User: The target is the decoration protein from Salmonella enterica.

Target sequence: MANPNFSPSWPLYKDADGVNVSALPIKAIKYANDGSANAEFDGPYADQYMSAQTVAVFKTEVGGYLFRSQYGELLYMSKTAFEANYTSASGSVANAETADK

Starting minibinder: QSREEMELLVVRFYLGELWEALLEAVLFARSREELTRMIDELIREHREEVYRRVPSEKLRRNFERVVRIQRKVVLSQ

The two are predicted to dock like this:
């Protein structure tokens, strides 16, 4: 169901060193029988598949953030952890998508 | 440059391999101390492979930036 080609780019955040990620807080999670899930978001964003391993390792929950770095895999942090490490950069160009050209 | 494109593919490959290994470490480590040792060993091993194959300083820096994020994520659990 999640198809990144239909979704607008996720909002940008940056860490204290200025490294950008694109991220969304999870609004709802729909679990499959095999332990995988789809995360749902507020706004026009497509659902995001999460593997059973991702769900099991991170104990993903509503309010936590899914995010991607420049070359990285889909990542997760709890709301508290994400907000302690990242601040919004929404007024900036999307550096995570164009970084280091 | 086809060389730069090939080096980028190498970086992306090893970051993906590292991520899978880090997730397994989280599942199997018996303590926070053991997890930290496993994570740092895995990072060292993958860095060695990337640096052997990727002379680009820019791509090495980008590799290190992503590794730092991956480490932060797995340790924040």
């Amino acid at each position: 169901m999640a198809n990144p080609n239909f979704s607008p780019s996720w909002p940008l955040y940056k860490d204290a060193d200025g490294v950008n990620v694109s991220a969304l807080p999870i609004k709802a999670i729909k679990y499959a029988n095999d332990g995988s899930a789809n995360a749902e978001f507020d706004g026009p964003y497509a659902d995001q598949y999460m593997s059973a391993q991702t769900v099991a390792v991170f104990k993903t929950e509503v309010g936590g953030y899914l995010f991607r770095s420049q070359y990285g895999e889909l990542l997760y942090m709890s709301k508290t952890a994400f907000e302690a490490n990242y601040t919004s950069a929404s007024g900036s160009v999307a550096n995570a998508e164009t970084a280091d050209k | 440059q086809s060389r730069e494109e090939m080096e980028l593919l190498v970086v992306r490959f090893y970051l993906g391999e590292l991520w899978e290994a880090l997730l397994e470490a989280v599942l199997f480590a018996r303590s926070r101390e053991e997890l930290t040792r496993m994570i740092d060993e895995l990072i060292r091993e993958h860095r060695e492979e990337v640096y052997r194959r990727v002379p680009s300083e820019k791509l090495r820096r980008n590799f290190e930036r992503v590794v730092r994020i991956q480490r932060k994520v797995v340790l924040s659990q």

Reply: All structures and binding outcomes here are computed predictions, with no experiments behind them.

User: The first design combines E34D and S76L. Binder Glu34 has no steady target contact, and Ser76 only grazes target Met77 and Ala81. Is the pair a help, a hindrance, or neither for predicted binding?

Reply: A help, and both changes carry forward. Asp34 still makes no steady contact, while Leu76 rests against target Met77. Binder Arg12, Val66 and Gln70 gain contacts with target Tyr71, Ser69 and Glu73 respectively, though binder Lys72 stops packing against target Asn85. Leucine plausibly suits the greasy methionine, but this design doesn't separate the two changes.

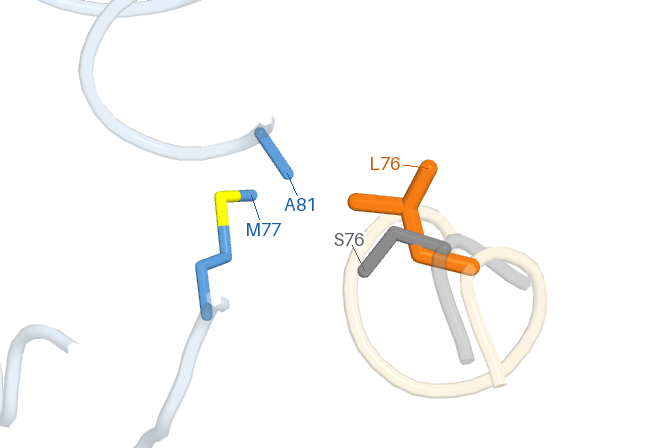
S76L beside target Met77 and Ala81, with the old side chain gray, the new one orange and target residues blue. These views use one predicted model apiece and draw its polar contacts as dashes; the discussion ignores those that don't recur across predictions.

User: Binder Leu27 touches target Val57, and binder Arg65 touches target Val19. Is the L27I, R65Y design predicted to be stronger or weaker than the running best?

Reply: Far weaker. It has no reliable placement on the target, so contacts cannot show which change is responsible.

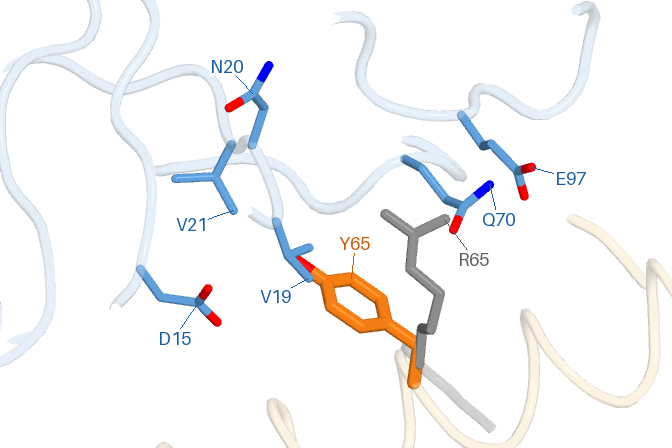
R65Y laid onto the earlier design's pose, with target residues including Val19, Val21 and Gln70.

User: Binder Asn62 lies against target Gln70 and Tyr71, hydrogen bonding to the latter, while binder Val66 touches target Ser69 and Tyr71. Which way does predicted affinity move with N62F and V66I?

Reply: Sharply downward, with no convincing bound arrangement. Phenylalanine may be too bulky for position 62, though the pairing leaves the cause open.

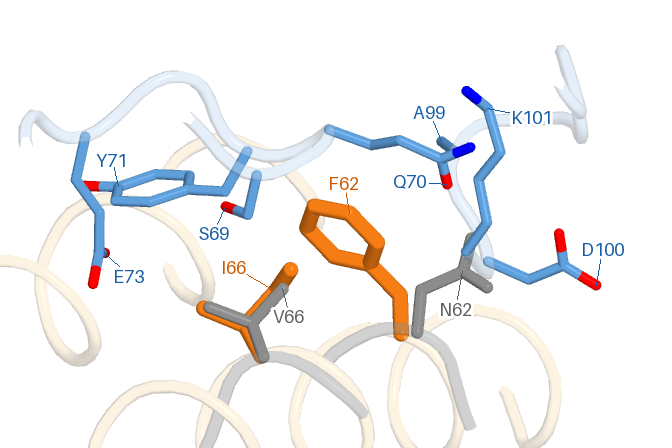
N62F and V66I, with target residues including Ser69, Gln70 and Tyr71.

User: Would N62H alone, replacing that same contact with target Gln70 and Tyr71, give me a better predicted binder?

Reply: No, a much worse one, again without a dependable pose. Histidine can hydrogen bond, so the trouble may be the shape of its rigid ring.

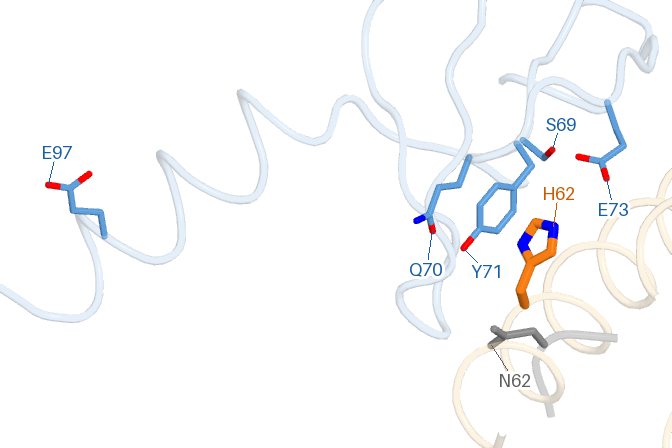
N62H, with target residues including Ser69, Gln70 and Tyr71.

User: Binder Val73 nestles among target Phe58, Phe67, Leu75 and Met77. What is your verdict on V73T?

Reply: A large hindrance to predicted binding, leaving the binder's placement uncertain. Threonine keeps valine's shape but swaps a methyl for a hydroxyl, which in this design may sit poorly among nonpolar neighbors.

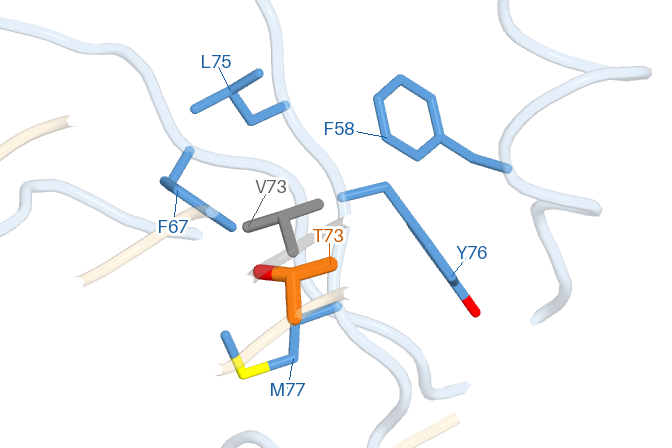
V73T, with target residues including Phe58, Phe67, Leu75 and Met77.

User: Binder Val11 touches target Tyr71, while binder Lys72 lies along target Met77 and hydrogen bonds to Asn85. Do V11I and K72T make a stronger or weaker binder?

Reply: A weaker one, by prediction. Ile11 still touches the tyrosine, but Thr72 only brushes the methionine and lacks the hydrogen bond. Binder Leu8 also loses target Tyr71, and binder Asn62 loses target Gln70. Threonine may be too short, although V11I could contribute.

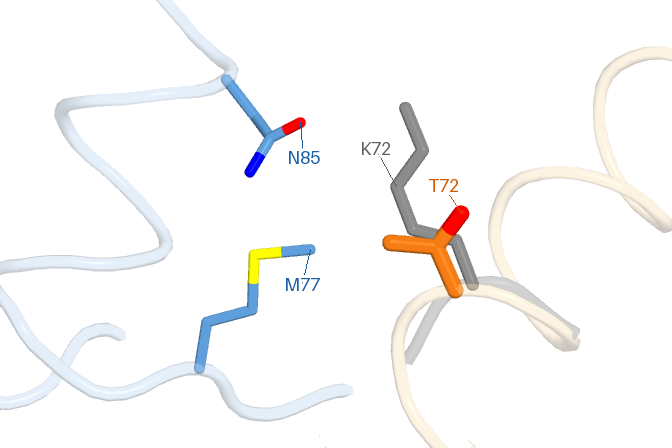
K72T beside target Met77 and Asn85.

User: Binder Leu23 sits against target Gln53, Val57 and Phe58, and binder Arg65 against target Val19. Where does affinity go with L23A and R65S?

Reply: Steeply downward in the prediction, and no trustworthy pose emerges. Both changes shorten contacting side chains, so lost packing at either site could be the cause.

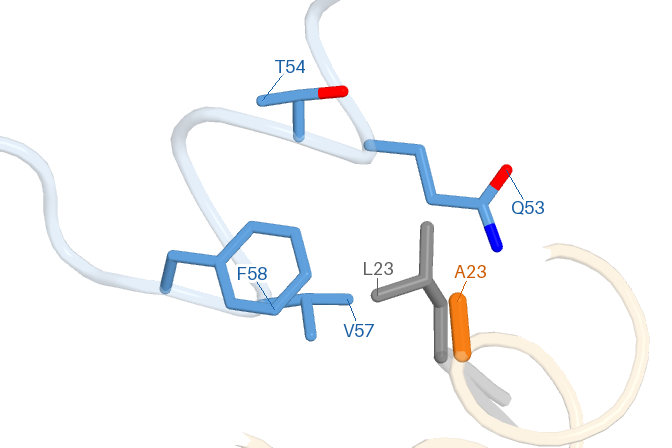
L23A beside target Gln53, Thr54, Val57 and Phe58.

User: Binder Trp19 covers target Phe58, Glu73 and Leu75 and hydrogen bonds to the Leu74 backbone. Would ordering W19E get me a better binder?

Reply: No, it is expected to be far worse, and its position on the target is unresolved. Glutamate probably sacrifices broad packing while bringing a negative charge close to target Glu73.

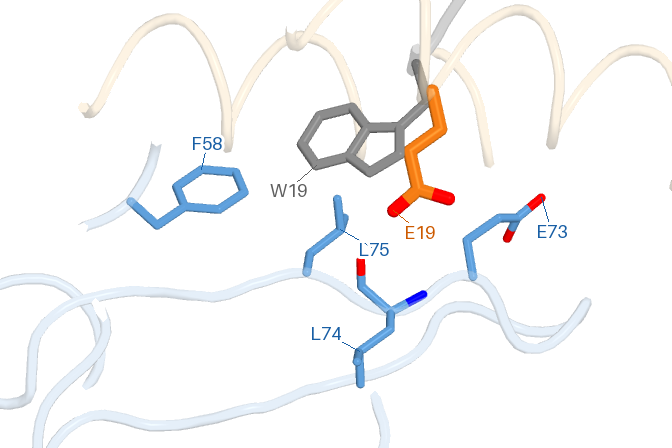
W19E beside target Phe58, Glu73, Leu74 and Leu75.

User: Binder Val26 touches target Val57. Does V26I help, hinder, or do neither?

Reply: It greatly hinders predicted binding. Ile26 keeps that contact, while binder Lys72 loses its hydrogen bond to target Asn85. The extra carbon might shift the fit, but the contacts don't explain so large a drop.

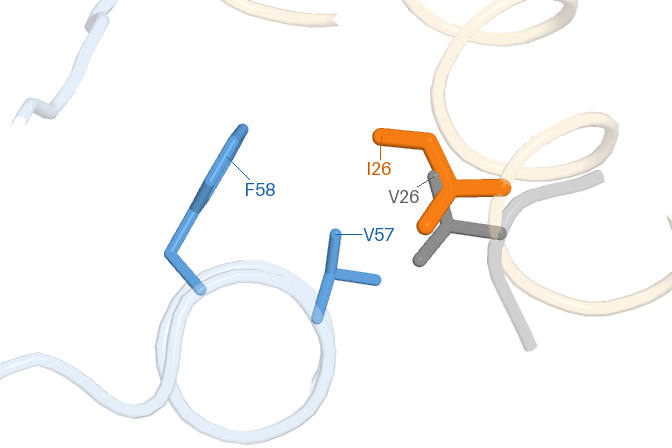
V26I beside target Val57 and Phe58.

User: W19V and K72I replace the tryptophan on target Phe58, Glu73, Leu74 and Leu75, and the lysine on target Met77 and Asn85. Stronger or weaker than the running best?

Reply: Much weaker, as modelled. Val19 reaches only target Glu73, and Ile72 scarcely meets target Met77. Both hydrogen bonds vanish, and these losses apparently outweigh a new salt bridge from binder Arg68 to target Asp17.

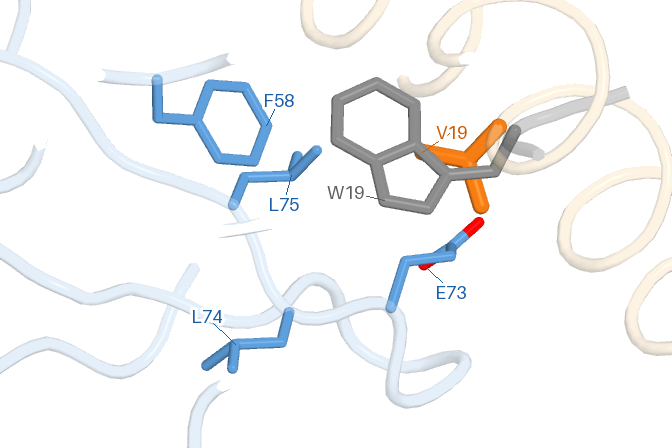
W19V beside target Phe58, Glu73, Leu74 and Leu75.

User: Binder Leu76 rests on target Met77. Which direction does computed affinity take with L76A?

Reply: Far downward. Ala76 still touches the methionine, and binder Ile69 gains target Val19. Binder Lys72 trades its hydrogen bond to target Asn85 for packing there and a salt bridge to target Asp15. Leucine's larger nonpolar surface seems to matter, which fits the first design.

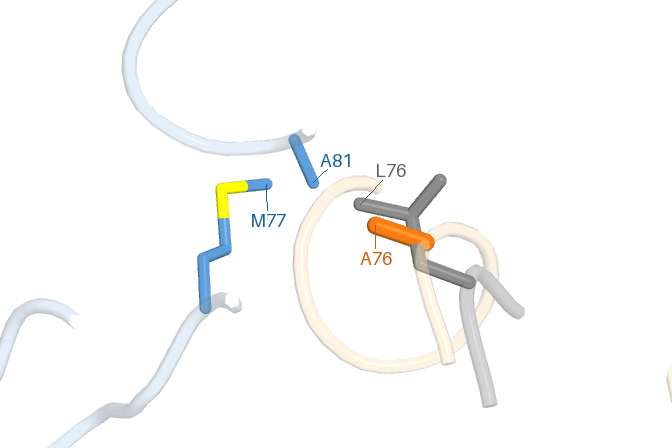
L76A beside target Met77 and Ala81.

User: Binder Leu8, in the first helix, leans on target Tyr71. Would L8D give me a better binder than I have now?

Reply: Yes, a better predicted binder, and it becomes the running best. Asp8 keeps the packing and adds a hydrogen bond to the tyrosine. That bond is the likely benefit, since a carboxylate is a good partner for a tyrosine hydroxyl.

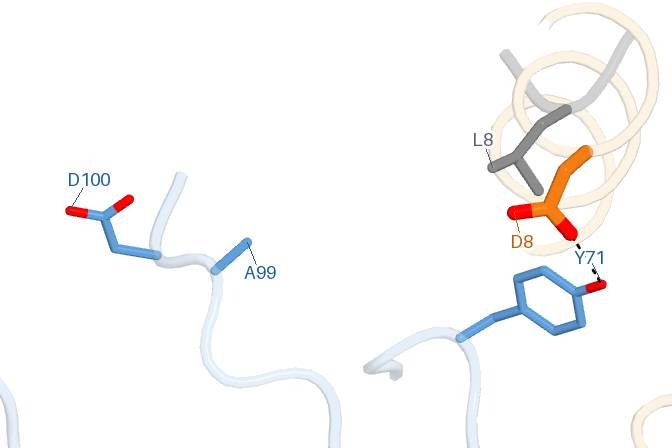
L8D beside target Tyr71, Ala99 and Asp100.

User: Binder Lys72 still touches target Met77 and hydrogen bonds to Asn85. Is K72N a help, a hindrance, or neither?

Reply: A major hindrance, the prediction says. Asn72 loses the bond and hardly reaches target Met77, and binder Leu76 loses that methionine too. Asparagine is polar but short, suggesting that lysine's reach matters.

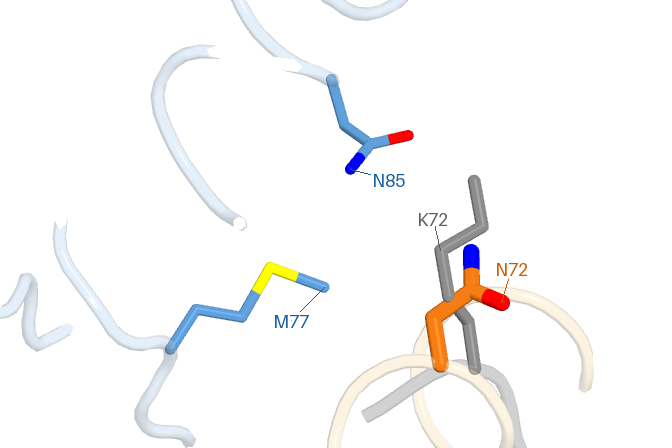
K72N beside target Met77 and Asn85.

User: Binder Trp19 contacts target Phe58, Glu73, Leu75 and the Leu74 backbone. Binder Asn62 now touches target Gln70 and Tyr71 without a hydrogen bond. Is the W19Y, N62Q design stronger or weaker?

Reply: Neither; predicted binding is about equal, so the running best stays. Tyr19 keeps tryptophan's contacts, including the backbone hydrogen bond, and adds packing against target Leu74. Gln62 touches target Gln70 and hydrogen bonds to Tyr71. Binder Val73 gains target Leu75, while binder Asp8 stops packing against target Tyr71. Both replacements plausibly preserve the needed chemistry, though opposing effects could cancel.

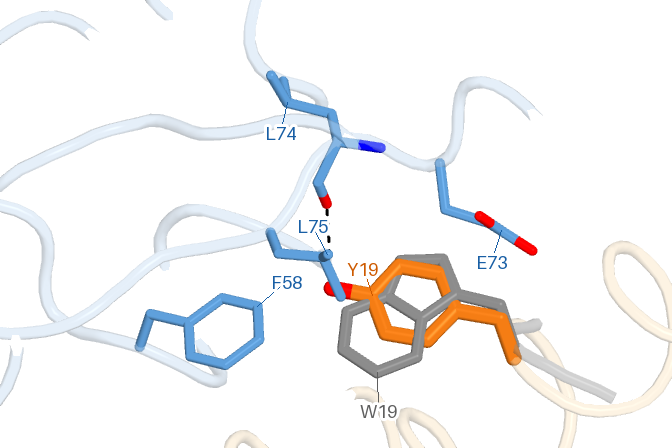
W19Y beside target Phe58, Glu73, Leu74 and Leu75.

User: Binder Val66 touches target Ser69 and Tyr71, and binder Val73 now touches target Phe58, Phe67 and Met77. Which way does affinity move with V66I and V73T?

Reply: Upward, by prediction, and both changes are kept. Ile66 has the same partners, while Thr73 sits against target Phe58 and Leu75. V73T alone does badly in the earlier background, so Ile66, Asp8 or both may let the third helix settle in a way that accommodates threonine. The contacts don't establish why, and neither change earns the credit alone.

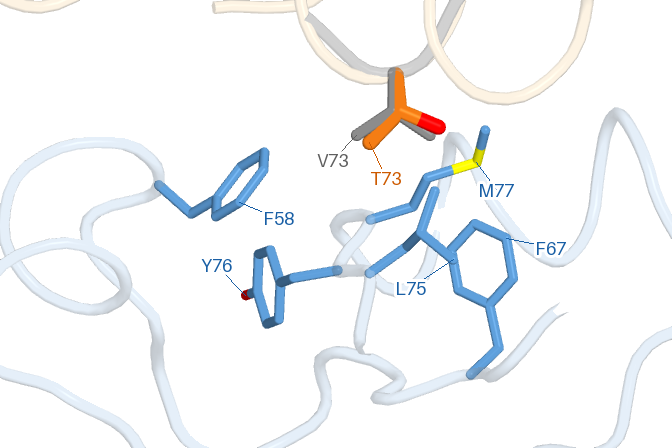
V73T, with target residues including Phe58, Phe67, Leu75 and Met77.

User: Binder Asp8 touches target Tyr71 and hydrogen bonds to it. Would D8L give me a better binder in this background?

Reply: No, a far worse one is predicted. Leu8 touches the tyrosine without bonding to it. Binder Arg12 and Gln70 also lose their hydrogen bonds to the target's Tyr71 backbone and Glu73 respectively, although binder Asn62 regains one to Tyr71. Asp8 seems to support a wider polar network.

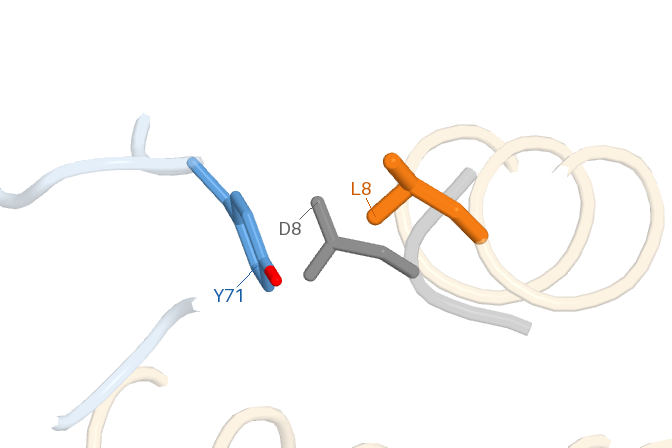
D8L beside target Tyr71.

User: Which design is best overall, and what does this target want from a binder?

Reply: The best carries L8D, E34D, V66I, V73T and S76L. It is predicted to bind far better than the start, with a confidently modelled interface.

Final sequence: QSREEMEDLVVRFYLGELWEALLEAVLFARSREDLTRMIDELIREHREEVYRRVPSEKLRRNFERIVRIQRKTVLLQ

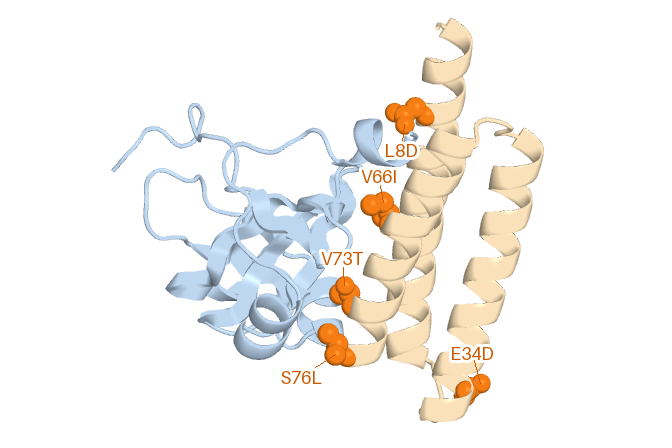
The final complex, with the target pale blue, the binder pale orange and side chains that differ from the start as orange spheres.

The predictions favor an interface carried by the binder's first and third helices. Around target Tyr71, they favor hydrogen bonds from binder Asp8 and Arg12, with nonpolar packing from Val11, Leu15 and Ile66. Binder position 62 suits an amide side chain, and designs with rings there fare badly.

Over target Phe58 and Leu75, they favor an aromatic residue at binder position 19 that can hydrogen bond to the target backbone: tryptophan, or possibly tyrosine, rather than something small or acidic. Against target Val57, binder Leu23, Val26 and Leu27 are best kept, as is binder Arg65 on target Val19, though of these only Val26 is changed in isolation.

Near target Met77 and Asn85, they favor a long lysine at binder position 72 and a bulky leucine at 76, and disfavor shortening either. Threonine at binder position 73 depends on context, and is favored only in the design that also has Asp8 and Ile66.